# Editing a nanobody against a DUF2513 protein

The target is a DUF2513 domain-containing protein from Ligilactobacillus salivarius.

Target sequence: MTPENYFNLCNLLIKTINDFYIRDRDTLLLKIKNNDLIVTLSKEISPLMLEQQIDNILMDMINIGLINGSATSTKMRPIFTFRGLTSKGMEYISSINSNTIKNKMKKAIHDEGLPLTIPSLLKVLGKTIC

Starting nanobody, numbered sequentially: QVQLQESGGGLVQAGGSLRLSCAAAGRSVSDFTMGWFRQAPGKEREFVGTMGRILGSLYYADSVKGRFIISRDNAKNTVYLQMNSLKPEDTAVYYCAADRRDYFDGLDADYWGQGTQVTVSS

In silico complex, binder last:
Amino acid sequence: MTPENYFNLCNLLIKTINDFYIRDRDTLLLKIKNNDLIVTLSKEISPLMLEQQIDNILMDMINIGLINGSATSTKMRPIFTFRGLTSKGMEYISSINSNTIKNKMKKAIHDEGLPLTIPSLLKVLGKTIC
Amino acid sequence: QVQLQESGGGLVQAGGSLRLSCAAAGRSVSDFTMGWFRQAPGKEREFVGTMGRILGSLYYADSVKGRFIISRDNAKNTVYLQMNSLKPEDTAVYYCAADRRDYFDGLDADYWGQGTQVTVSS
Repeated sequence: MTPENYFNLCNLLIKTINDFYIRDRDTLLLKIKNNDLIVTLSKEISPLMLEQQIDNILMDMINIGLINGSATSTKMRPIFTFRGLTSKGMEYISSINSNTIKNKMKKAIHDEGLPLTIPSLLKVLGKTIC
Repeated sequence: QVQLQESGGGLVQAGGSLRLSCAAAGRSVSDFTMGWFRQAPGKEREFVGTMGRILGSLYYADSVKGRFIISRDNAKNTVYLQMNSLKPEDTAVYYCAADRRDYFDGLDADYWGQGTQVTVSS
């Protein structure tokens, strides 16, 4: 997955959870399954690999405190509960809703690369805002 | 409500291949996570693999991974199990199952077929 696609995927997930009051993983996946990015990534890396990447992003967003929720590990895949966004998550959404900030983030990601993690993404955002 | 009917079982030599079919009636197979299970004589029914309802993610038991392939034909409302490099230990009654959850690997699926016998001789 390219860093740009990772950035776009992260934004799709957190905005969908916020905008549609998504409460669990399966409802999230149902909402996004026909999105062009999801269709493209499913073909490029497989549905299973995409689901694993989505699960990793969601776990990171809960752990770093963007999403209010929980993740429970199981043998095959985690179980998620979402209870909306935190204040930090709402600030992230507000920042990337600015086309200026979003485009600066895309440029920084292109120029420097991005480890595919939420902490790295937030570091890029911090630099862009300043 | 969905009715499931397996077919395509039979006798095959070790190393051979066989394709099982699971035809659905009443509802579309795309509405369900579709799974395959098997039961050898004197053993409990065991998970073989699933195709997830939402994105079509494929999960396989370790014992069949790389040899068995699950596929779907929505026009025929049918799910397939392609079984390659068959071994005598693959001998079992194979069952198709359907559930609305996006993943299941237990015997608590909502809908079951009646099974088809697969016998692999050495």

Every structure and outcome here comes from a computer prediction, with nothing measured in a lab.

## CDR2 and the target's helices

Q: The first variant combines V29F, G52Y and L55F. Binder Val29 and Gly52 have no stable contacts, while Leu55 rests against target Lys33 and Glu51. What happens?

A: The edits are predicted to boost binding and enter the parent sequence, the running best. Phe29 makes no lasting contact, Tyr52 meets target Arg77, and Phe55 reaches target Leu29, Lys33, Ile38, Leu50, Glu51 and Ile54. The ring probably fills this largely hydrophobic patch better than leucine, though no edit is isolated here.

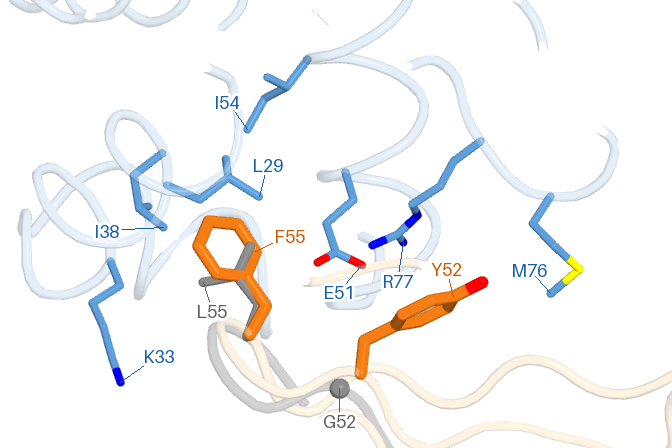
L55F and G52Y, old side chains gray and new ones orange, with target residues including Leu29, Ile38 and Arg77 in blue. Here and below, any dashes link polar atoms that lie close in one sampled model; the description keeps to bonds found in a majority of the models.

Q: Binder Tyr59 lies against target Leu48 and Met76. What does Y59E do?

A: It scores above the parent sequence and is kept. Glu59 retains only Leu48, so the contacts do not explain the gain.

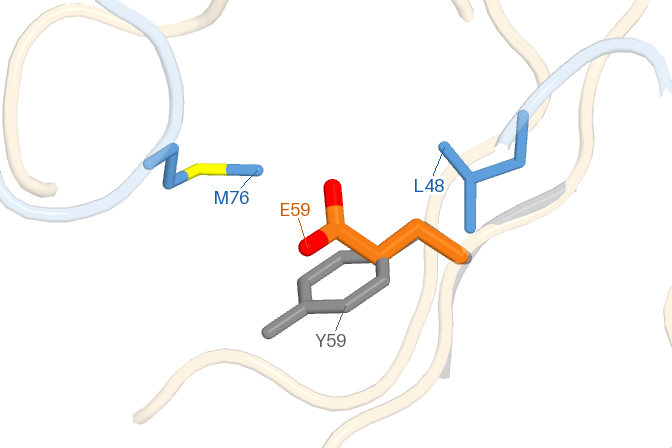
Y59E beside target Leu48 and Met76.

Q: Binder Leu58 grazes target Leu48, and Glu59 rests on it. How do L58S and E59Y fare?

A: This variant is far less likely to bind, by the model. The nanobody shifts, and neither new residue holds a contact. Undoing the previous edit probably contributes.

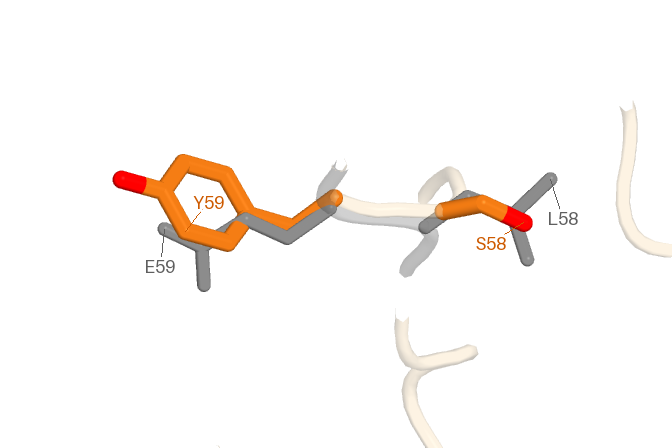
E59Y and L58S, with the old binder overlaid on the new pose.

## Where CDR2 and CDR3 meet charged residues

Q: Binder Tyr52 touches target Leu48 and Arg77, Asp102 forms salt bridges with target Arg25 and Arg77, and Phe104 contacts target Met76. What follows from Y52N, D102N and F104I?

A: The variant scores far below the parent sequence. Asn52 hydrogen-bonds to target Glu51, but Asn102 only skims the surface and Ile104 has no stable partner. Losing the salt bridges and the tyrosine ring plausibly outweighs the new bond.

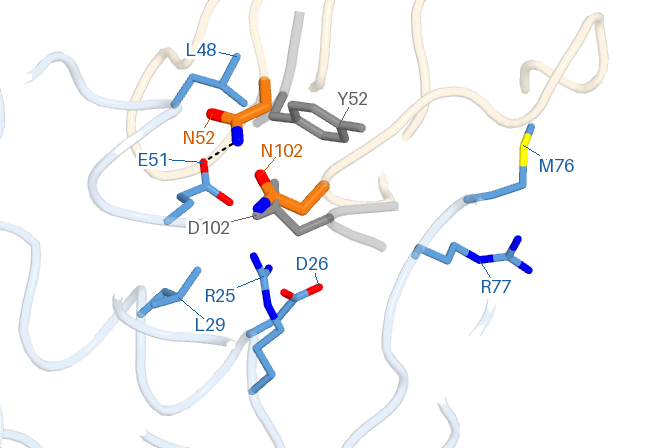
D102N and Y52N near target Arg25, Glu51 and Arg77.

Q: Binder Phe55 sits in the hydrophobic patch, and Glu59 touches target Leu48. What if F55L and E59Y restore the starting residues?

A: This is predicted to diminish binding sharply. Leu55 reaches only target Lys33 and Glu51, and Tyr59 meets target Met76. The vacated patch is a likely cost, alongside the loss of Glu59.

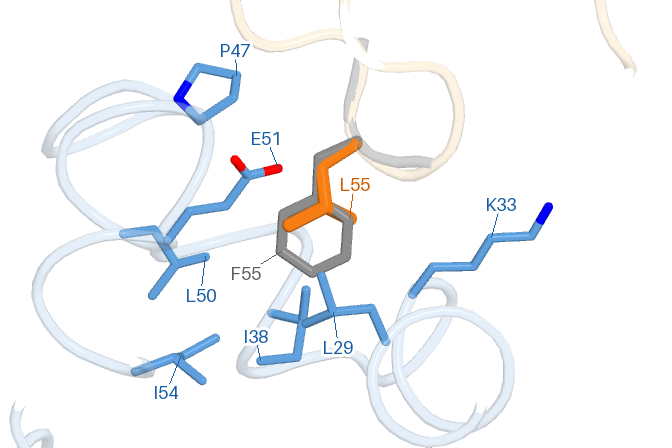
F55L among target Leu29, Lys33, Ile38 and Leu50.

Q: Binder Ile54 nestles against target Asp26, Leu29 and Leu30, while Arg101 brushes that aspartate. What do I54D and R101H do?

A: They score far below the parent sequence, and the model finds no reliable placement. Asp54 may be the problem, since it would bring negative charge beside leucines and another acid.

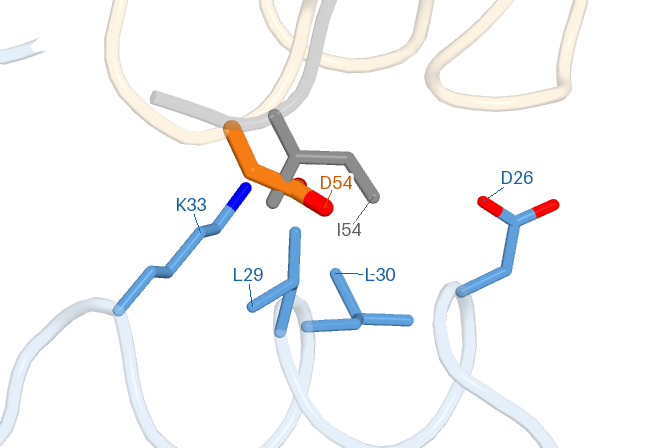
I54D with target Asp26, Leu29 and Leu30.

Q: Binder Phe55 occupies its patch, Ser57 touches target Pro47 and Leu48 and hydrogen-bonds to Glu51, and Gly106 grazes target Met76. How do F55L, S57E and G106N fare?

A: By the model, the variant is much less likely to bind, and its position is uncertain. Repulsion between Glu57 and target Glu51 could compound the loss of the ring.

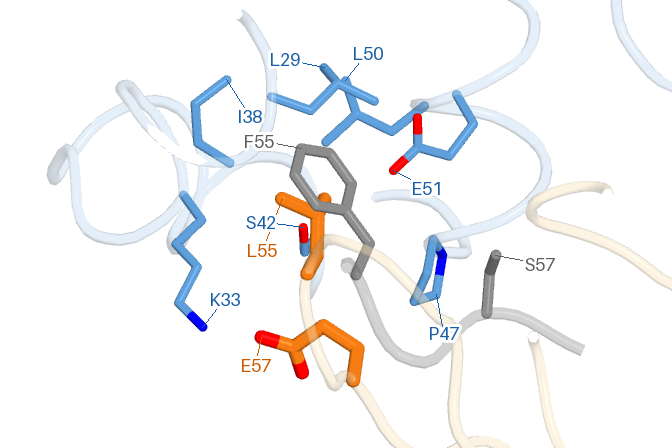
F55L and S57E near target Ile38, Pro47 and Glu51.

Q: Binder Ser57 bonds to target Glu51, and Phe104 leans on target Met76. What about S57A with F104N?

A: The pair is predicted to diminish binding. Ala57 still touches target Pro47 and Leu48 but lacks the bonding hydroxyl, and Asn104 hardly reaches Met76. Either loss could matter.

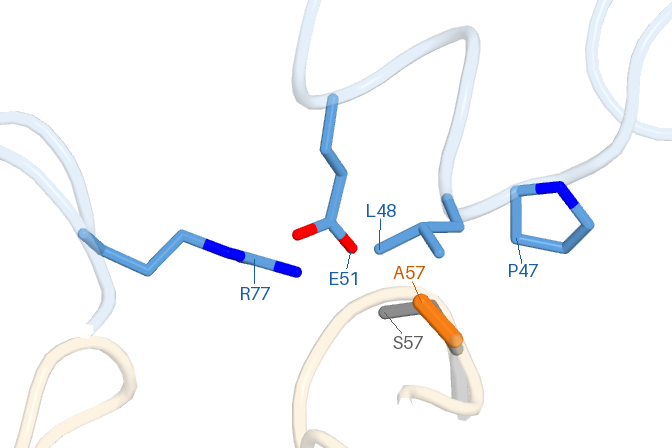
S57A beside target Pro47, Leu48 and Glu51.

## The surface around target Leu29 and Leu30

Q: Binder Ile54 contacts target Asp26, Leu29 and Leu30. What does I54T do?

A: It scores far below the parent sequence. Thr54 keeps those neighbours, but binder Asp102 loses its backbone hydrogen bond with target Arg77. A smaller, more polar side chain probably covers the leucines less well.

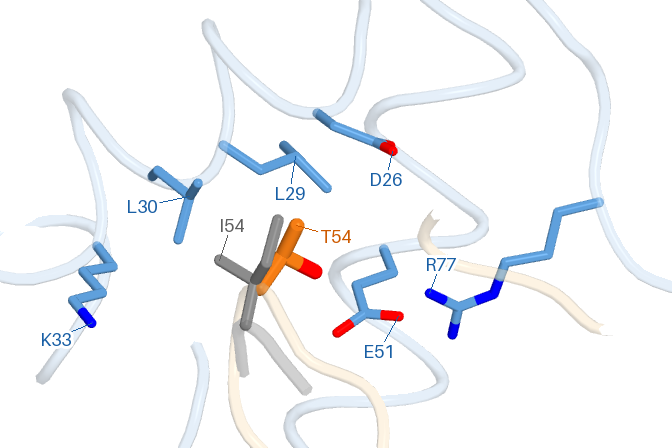
I54T against target Asp26, Leu29 and Leu30.

Q: How does I54F fare on the same surface?

A: It is predicted to diminish binding greatly. Phe54 keeps the same partners and binder Ser57 gains a hydrogen bond to target Arg77, but Phe55 loses target Leu50, Glu59 loses target Leu48, and the same Asp102 bond disappears. With threonine's result, this suggests that shape matters as well as hydrophobicity.

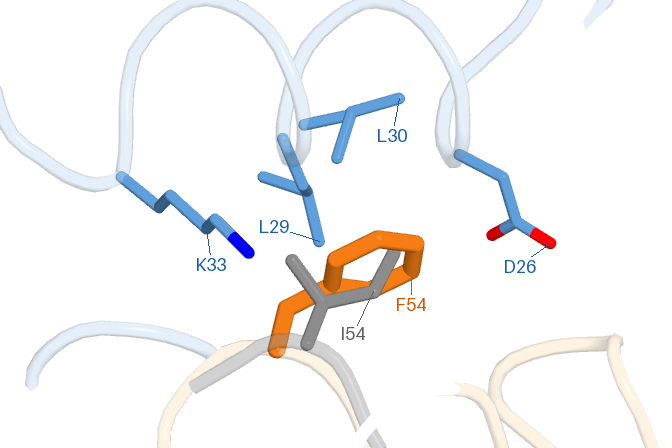
I54F against target Asp26, Leu29 and Leu30.

## The target loop from Thr74 to Arg77

Q: Binder Phe104 rests on target Met76, which Gly106 only brushes. What follows from F104I and G106S?

A: The variant is more likely to bind, by the model, and becomes the parent sequence. Ile104 and Ser106 merely graze target Met76 and Lys75, respectively. However, binder Tyr103 leaves target Ile79 for Thr74 and Met76, hydrogen-bonding to Thr74, so the benefit may be indirect.

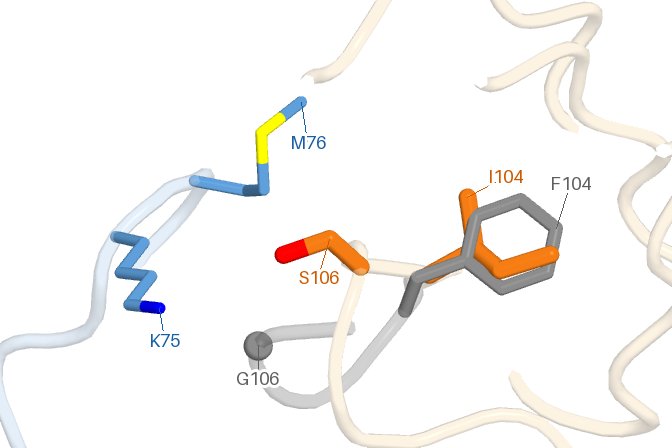
F104I and G106S beside target Lys75 and Met76.

Q: Binder Tyr52 lies against target Arg77. What does Y52G do?

A: This reversal scores far below the parent sequence. Gly52 holds no contact, binder Phe47 loses target Met76, and hydrogen bonds to target Asp26 and Thr74 vanish. The tyrosine seems to brace the surrounding interface.

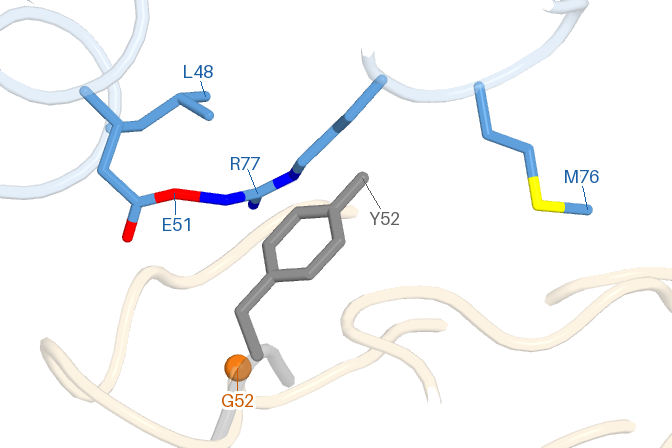
Y52G near target Met76 and Arg77.

## Across CDR2 and CDR3

Q: Binder Tyr52 meets target Arg77, Phe55 fills the hydrophobic patch, and Ser57 bonds to target Glu51. How do Y52R, F55Y and S57M fare?

A: They are predicted to diminish binding severely, leaving no trustworthy pose. Repulsion between arginines, a buried hydroxyl and crowding at position 57 are all possible causes.

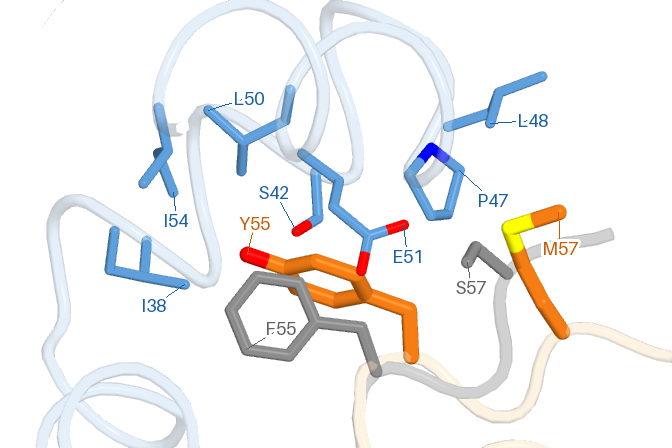
F55Y and S57M among target Ile38, Pro47, Leu50 and Glu51.

Q: Binder Arg53 lightly touches target Asp26 and Leu30, and Arg101 also skims Asp26. What do R53V and R101H do?

A: The variant scores below the parent sequence. Val53 has no stable contact, while His101 still skims Asp26. Less positive charge near that acid may be responsible.

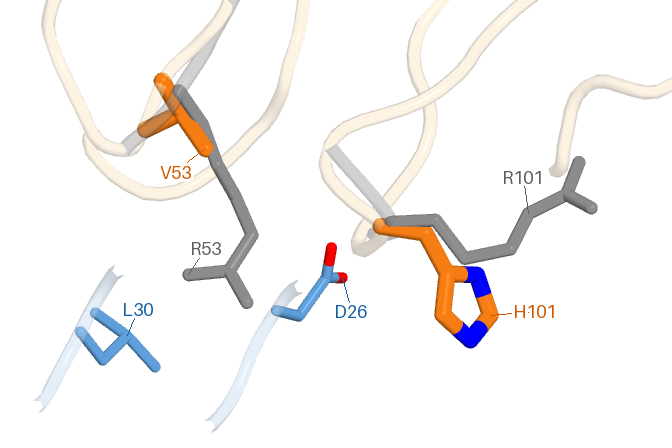
R101H and R53V near target Asp26 and Leu30.

Q: Binder Ile54 covers target Asp26, Leu29 and Leu30, Leu58 grazes target Leu48, and Tyr103 contacts target Thr74, Met76 and Arg77. What happens with I54G, L58F and Y103F?

A: The result is far less likely to bind, by the model, and cannot be placed with confidence. Removing the Ile54 side chain and the Tyr103 hydroxyl plausibly costs both packing and hydrogen bonding.

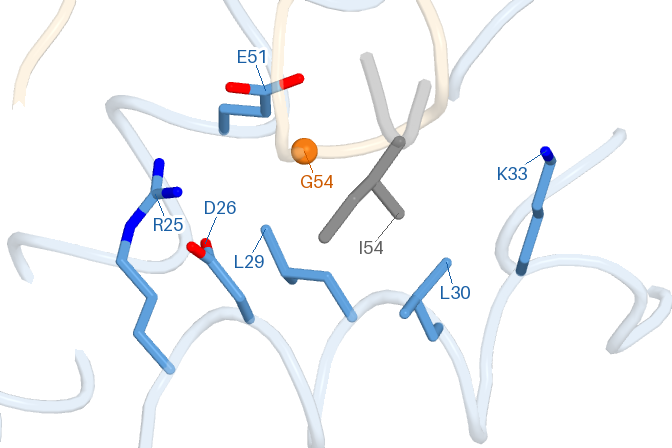
I54G with target Asp26, Leu29 and Leu30.

## The whole interface

The best design carries V29F, G52Y, L55F, Y59E, F104I and G106S. It scores far above the start, with a confidently predicted interface.

Final sequence: QVQLQESGGGLVQAGGSLRLSCAAAGRSFSDFTMGWFRQAPGKEREFVGTMYRIFGSLEYADSVKGRFIISRDNAKNTVYLQMNSLKPEDTAVYYCAADRRDYIDSLDADYWGQGTQVTVSS

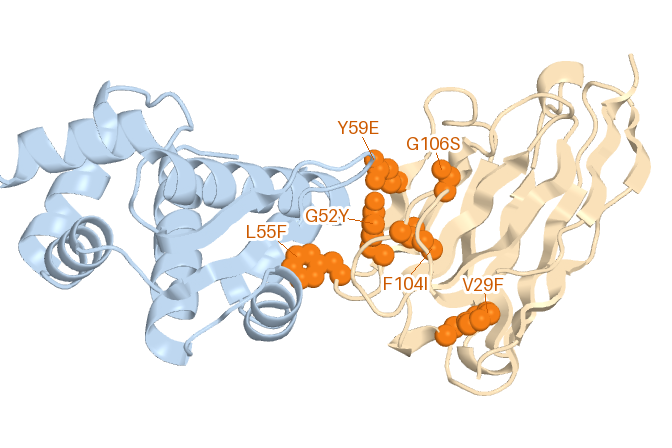
The final complex, target pale blue and binder pale orange, with side chains that differ from the start as orange spheres.

In the binder's CDR2, the predictions favor tyrosine at 52 against target Arg77, isoleucine at 54 on target Leu29 and Leu30, and glutamate over tyrosine at 59. Single edits support each choice.

Combined edits and contacts suggest phenylalanine at 55 for the hydrophobic patch, a small hydrogen-bonding serine at 57 for target Glu51, an acid at 102 for target Arg25 and Arg77, and tyrosine at 103 along the target loop, where framework Phe47 also meets Met76.

The predictions disfavor glycine at 52 and polar or bulky replacements at 54. Less certainly, they argue against shrinking Phe55, lengthening Ser57 or removing the binder's arginines near target Asp26.